The target is the TRAPP-associated protein TCA17 from Saccharomyces cerevisiae.

Target sequence: MSLRPCFVSLIDESDKPILIYVPNEAENEMNDVLKYNVLSNISLDYFESALVEWHSLDSKPLLKSIFQLEGVSVFAMLIKQTGLKIVIGFEQKSLSGADDEFEAINQIFETVRKIYIRVKCNPLLVSGDEKSIIKSLERKFDELFISTEVEL

Starting minibinder: NSSSLSPSQKLYLFMHPFRSQEDIRSGEPDAELERLVAKYAEKFADADSDEEWDRVVDEGQREIRRSNVPERLKRAFLRAGRIGRELVRFFN

This is the structural model for those sequences.
Amino acid sequence: MSLRPCFVSLIDESDKPILIYVPNEAENEMNDVLKYNVLSNISLDYFESALVEWHSLDSKPLLKSIFQLEGVSVFAMLIKQTGLKIVIGFEQKSLSGADDEFEAINQIFETVRKIYIRVKCNPLLVSGDEKSIIKSLERKFDELFISTEVEL
Amino acid sequence: NSSSLSPSQKLYLFMHPFRSQEDIRSGEPDAELERLVAKYAEKFADADSDEEWDRVVDEGQREIRRSNVPERLKRAFLRAGRIGRELVRFFN
Repeated sequence: MSLRPCFVSLIDESDKPILIYVPNEAENEMNDVLKYNVLSNISLDYFESALVEWHSLDSKPLLKSIFQLEGVSVFAMLIKQTGLKIVIGFEQKSLSGADDEFEAINQIFETVRKIYIRVKCNPLLVSGDEKSIIKSLERKFDELFISTEVEL
Repeated sequence: NSSSLSPSQKLYLFMHPFRSQEDIRSGEPDAELERLVAKYAEKFADADSDEEWDRVVDEGQREIRRSNVPERLKRAFLRAGRIGRELVRFFN
């Protein structure tokens, strides 16, 4: 089974949500969408711990499994250079426990981060283009997580 | 060009989309500019690598140079293109 998140959350340096993406959101029950929003909000507390190392000695962002709740395993990455927080949840029943699963999740995070940077750094952005940024991210995430066999 | 942006300047520009839009909007909206913005928003979003993204910058700058937008706007977009490359290189 291809590894598919149940939500992808991007949060800015001021802890303001940029986007909480839910694959096939229209097919999800309202309570599930609300649950994912709550899980994303809960994750913010995990970024403030002084005891957690978010970057390696060579300044690479580190992927963390931060908690499991309501049948969802939640992973997080902090990009200290920009303050970007990436939070991605996976249904626990979708996780195999295989040794290479953590690296597969890490590749999902790297892909999400790179998509965000490419969309955000568009030199033709204007003020008020936040909706265009969100639309672009949603379209790219649909390609990645819904309709394609992506080998990344 | 001998000057480069500091890490703090790069972060500021990443956090605050290009202020050149204020300069561009100082007069009446330019229909050709709005067309170019919409076209290239799609092209930048469709880039699947940093190399493809970089080629889109080149494409956009060539099209903007050929366009009928005012020269002040052309210079603003050329400058924004250089900045965007620096940001992608720095943050990706």

Every structure and every verdict on binding here came from prediction, not measurement.

## Trial 1: F18E

Changing the binder's F18 to glutamate was expected to hurt badly. This loop phenylalanine had rested against target P123, and after the change the binder could not be placed reliably. A carboxylate was presumably a poor partner for the nonpolar proline ring. The starting design remained the incumbent.

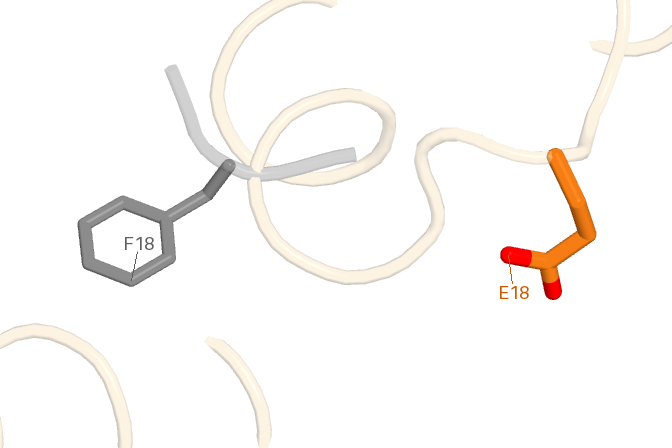
F18E, with the old binder overlaid on the new pose, the old side chain gray and the new orange; target residues, blue in close-ups, are too distant to appear. Here and below, any dashes link polar atoms that lie close in one sampled model; some don't hold up in repeat predictions, and the text doesn't count them.

## Trial 2: W53F, G81L and N92E

Together, W53F, G81L and N92E were expected to hurt greatly and were dropped. W53, in helix 4, had lain against target R118, C121 and P123 and hydrogen-bonded to the R118 backbone, which a phenylalanine ring cannot do. G81, in helix 5, had grazed target P123, while the terminal N92 had touched target K114 and I117. No dependable pose emerged, and the blame could not be apportioned.

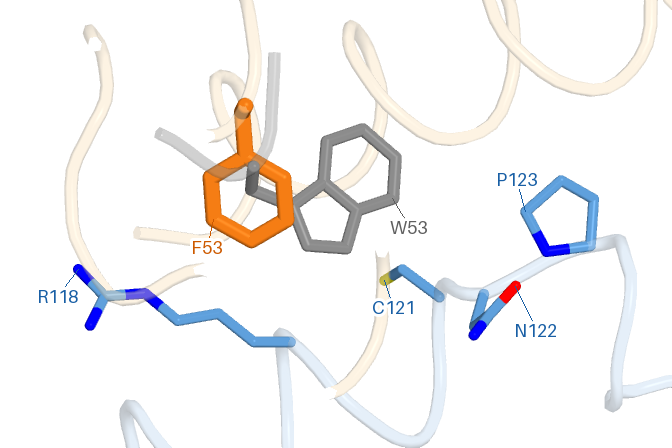
W53F beside target R118, C121, N122 and P123.

## Trial 3: I64E

I64E, in helix 4, was expected to hurt, though with some doubt, and the incumbent stayed. The isoleucine had only brushed target L124, and the glutamate held no lasting contact. The binder shifted, bringing its M15 onto target Y116, I117 and C121 while its F14 left C121. Charge may have been unwelcome near the target's leucine.

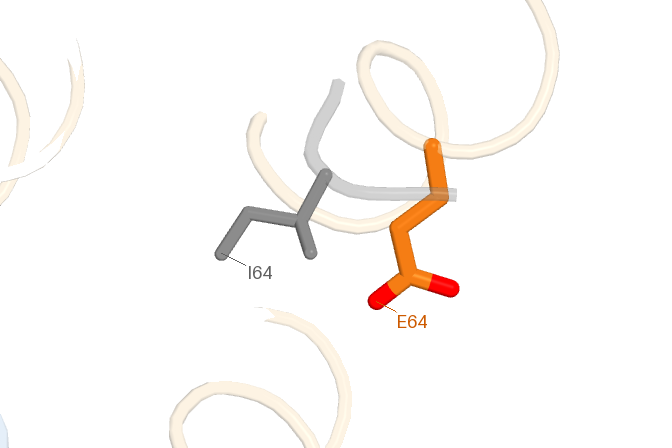
I64E, with the old binder overlaid on the new pose and no target residue near enough to draw.

## Trial 4: F44T

F44T was expected to do considerable harm and was discarded. From helix 3, the phenylalanine had covered target N122 and P123; with threonine, the model found no convincing placement. A short, polar side chain probably could not replace that broad ring.

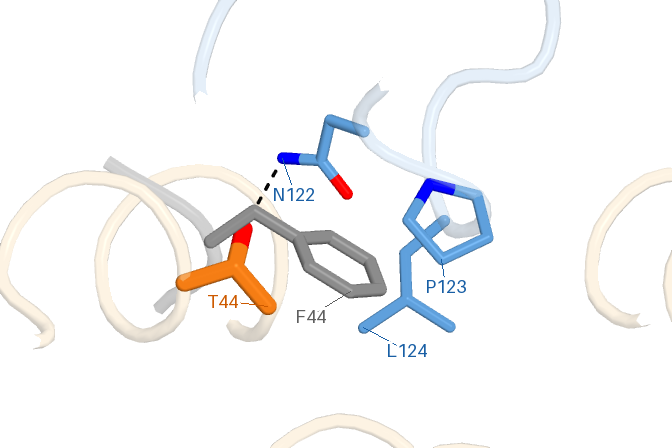
F44T with target N122, P123 and L124.

## Trial 5: N92I

At the binder's C terminus, N92I was tentatively expected to hurt and was not kept. Isoleucine touched target K114 and I117 just as asparagine had, so the local contacts offered no explanation. The pose did move: binder K10 reached target V126, while binder L11 left target T82.

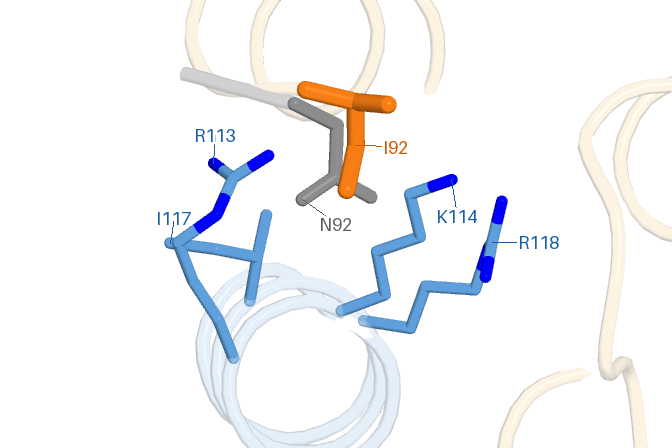
N92I among target R113, K114, I117 and R118.

## Trial 6: P17W

The loop change P17W was expected to hurt severely, leaving the incumbent in place. Proline had made only glancing contact with target L125, and the variant had no trustworthy pose. Tryptophan may have been too bulky, or the loop may have needed proline's rigidity.

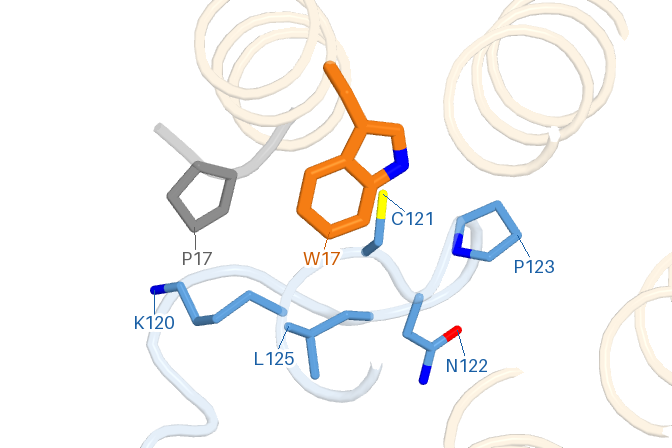
P17W, with the old binder overlaid on the new pose, near target K120, C121, N122, P123 and L125.

## Trial 7: F91L

F91L, in helix 5, was expected to help, and this design became the incumbent. Leucine preserved the packing against target T82 and I117 and the backbone hydrogen bond to target R113, but gave up target Q81. Binder L11 and F90 picked up that glutamine, and binder R19 met target V126. A smaller hydrophobic side chain may have let its neighbours settle closer.

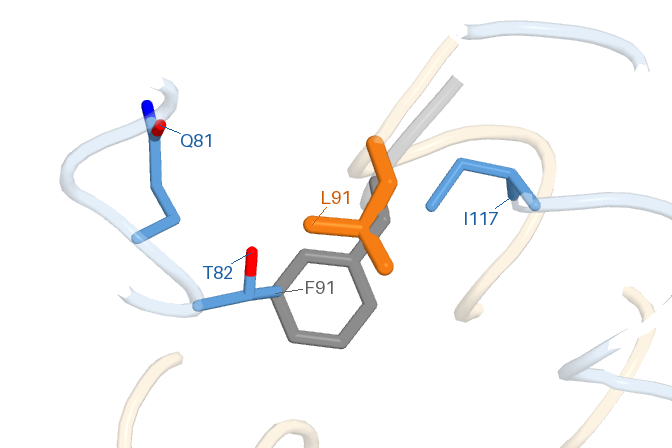
F91L against target Q81, T82 and I117.

## Trial 8: D50Q

Making D50Q in helix 4 was expected to hurt a great deal, and it was set aside. The aspartate had formed a salt bridge with target R118, and with glutamine the binder's position became uncertain. Glutamine can hydrogen-bond but is neutral, which suggested that the charge mattered.

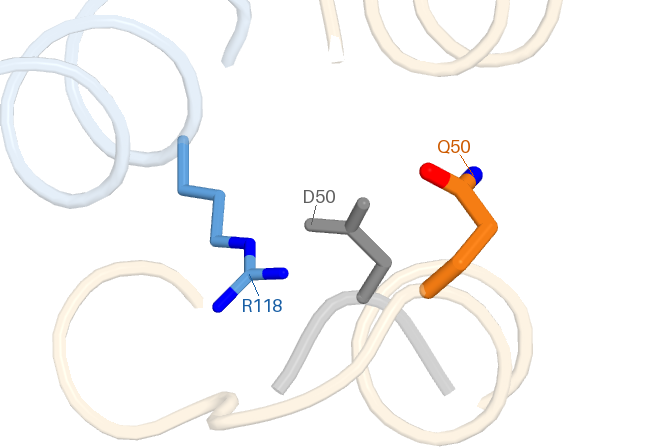
D50Q next to target R118.

## Trial 9: F18E

On the incumbent carrying L91, F18E was expected to hurt badly and was rejected. Here neither phenylalanine nor glutamate touched the target consistently, so lost packing at this position could not be the whole story. The binder moved, its L11 leaving target Q81 and T82 while its K10 paired with target D129. The charge perhaps disturbed the binder's own loop.

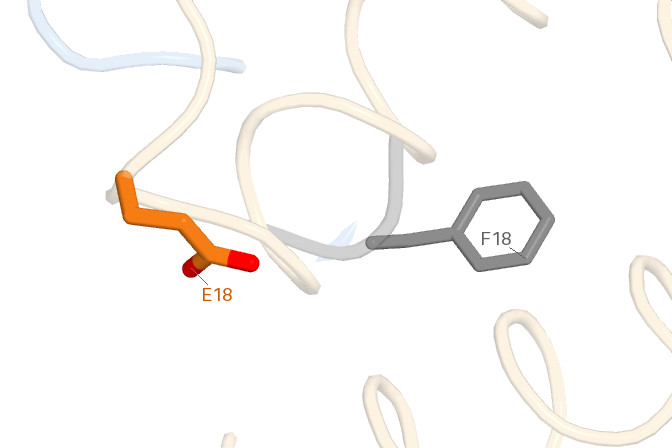
F18E, with the old binder superposed on the new pose and no target residue within drawing range.

## Trial 10: S49E

S49E was expected to hurt substantially, so the incumbent held. In this loop, serine and glutamate alike only skimmed target R118, and no salt bridge to it formed. In the altered pose, binder P7 and S8 found contacts, but binder R19 and Y40 lost target V126 and L124, respectively. Why it moved was unclear.

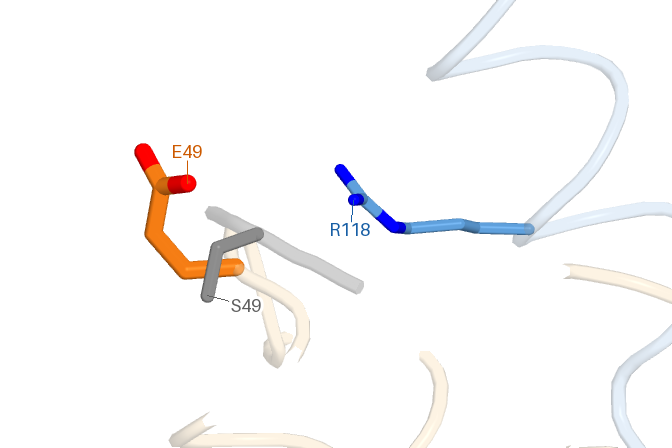
S49E near target R118.

## Trial 11: I64V, G81L and N92R

The combination of I64V, G81L and N92R was expected to hurt heavily and went no further. Binder I64 had leaned on target L124, G81 had skirted target P123, and N92 had hydrogen-bonded to target R113 while touching K114 and I117. The variant could not be positioned with confidence. G81L had now appeared in two poor combinations, hinting at crowding, but was never tested alone.

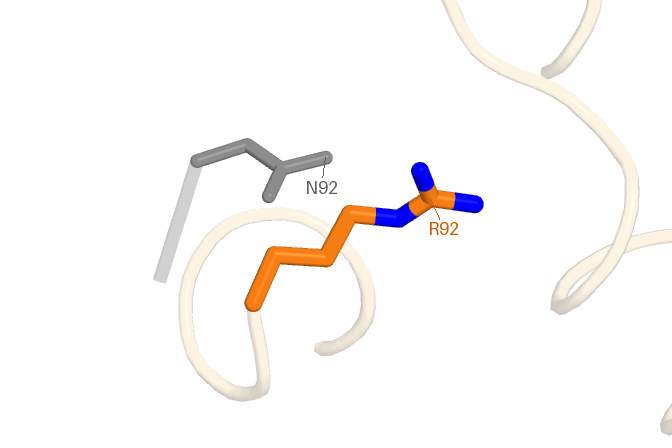
N92R, with the old binder overlaid on the new pose and no target residue close enough to show.

## Trial 12: F18V

F18V was expected to help slightly, and it joined F91L in the incumbent. Neither side chain held a persistent target contact, so contacts did not explain the gain. Taken with both glutamate trials, it suggested that this position preferred a nonpolar residue without needing a ring.

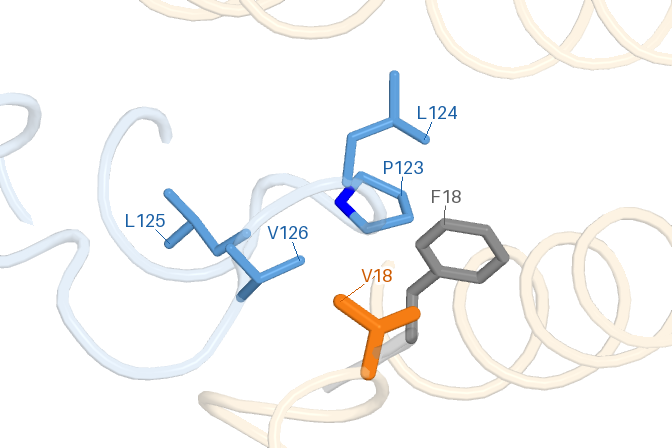
F18V with target P123, L124, L125 and V126.

## Trial 13: M15R, R25S and G84A

As a group, M15R, R25S and G84A were expected to help, and all were carried forward. In helix 1, M15 had lacked a stable partner, whereas arginine formed a salt bridge with target E13 and a hydrogen bond to the backbone of target T82. In helix 5, G84 had hardly reached target C121, while alanine set its methyl group against target P123. Position 25, in helix 2, stayed out of regular contact.

Elsewhere, binder A41 engaged target N122 and L124 and binder E42 paired with target R139, although binder W53 lost its hydrogen bond. Both the arginine and the alanine looked useful, but no change was isolated.

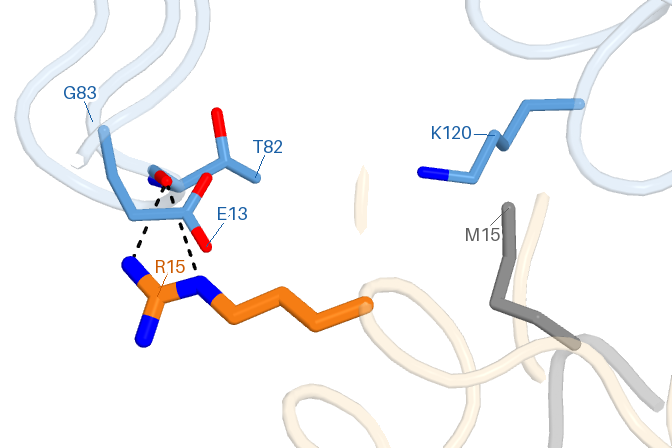
M15R, with the old binder overlaid on the new pose, beside target E13, T82, G83 and K120.

## Trial 14: A47W, S49E and F90Q

Combining A47W, S49E and F90Q was expected to hurt sharply, and the incumbent stood. The loop tryptophan kept alanine's backbone hydrogen bond to target K140 and added packing against target R118, V119 and K140. However, position 49 lost its faint touch on target R118, and position 90, in helix 5, lost its backbone hydrogen bond to target Q81. S49E was a plausible culprit given its earlier showing alone, though the others could have contributed.

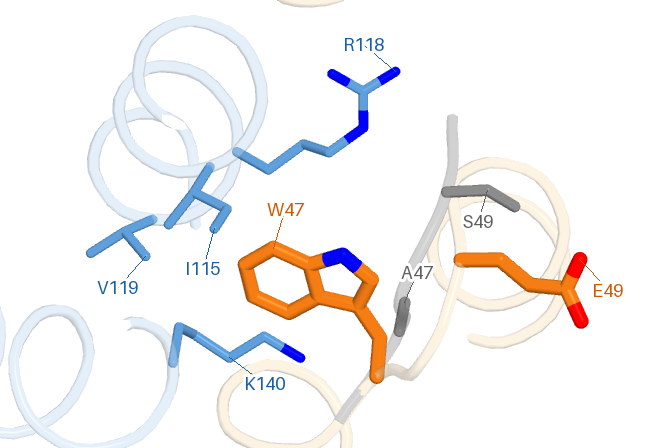
A47W and S49E with target I115, R118, V119 and K140.

## The resulting design

The best design carried M15R, F18V, R25S, G84A and F91L. It was predicted to bind far better than the start, with moderate confidence in the modelled interface.

Final sequence: NSSSLSPSQKLYLFRHPVRSQEDISSGEPDAELERLVAKYAEKFADADSDEEWDRVVDEGQREIRRSNVPERLKRAFLRAGRIARELVRFLN

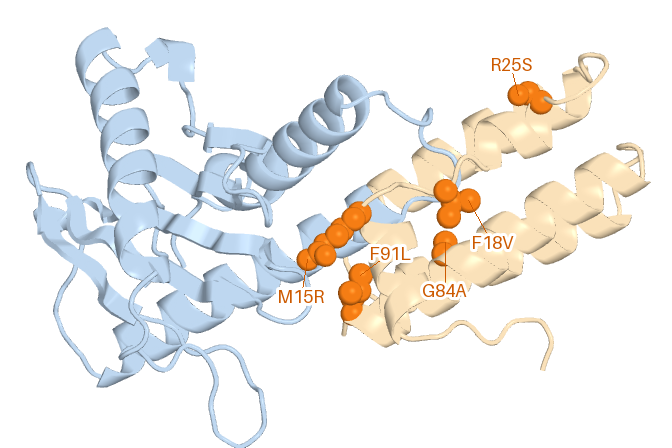
The whole final complex, with the target pale blue, the binder pale orange and side chains differing from the start as orange spheres.

## What TCA17 wants from a binder

The predictions favored nonpolar cover over target C121 through L124, supplied by binder F44 and W53 with support from V37, F77, A84, L87 and V88. Binder L11, F14 and L91 extended it toward target T82 and I117, with leucine preferred to phenylalanine at 91. Around this core they favored complementary charges: binder D50 against target R118 had the most direct support, while binder R15 met target E13, and binder E42, D46 and D48 faced target R139 and K140.

Binder position 18 did best with valine. The predictions argued against glutamate at 18, 49 and probably 64, threonine at 44, tryptophan at 17 and neutralizing 50. Less firmly, they favored leaving the binder's G81 and N92 alone.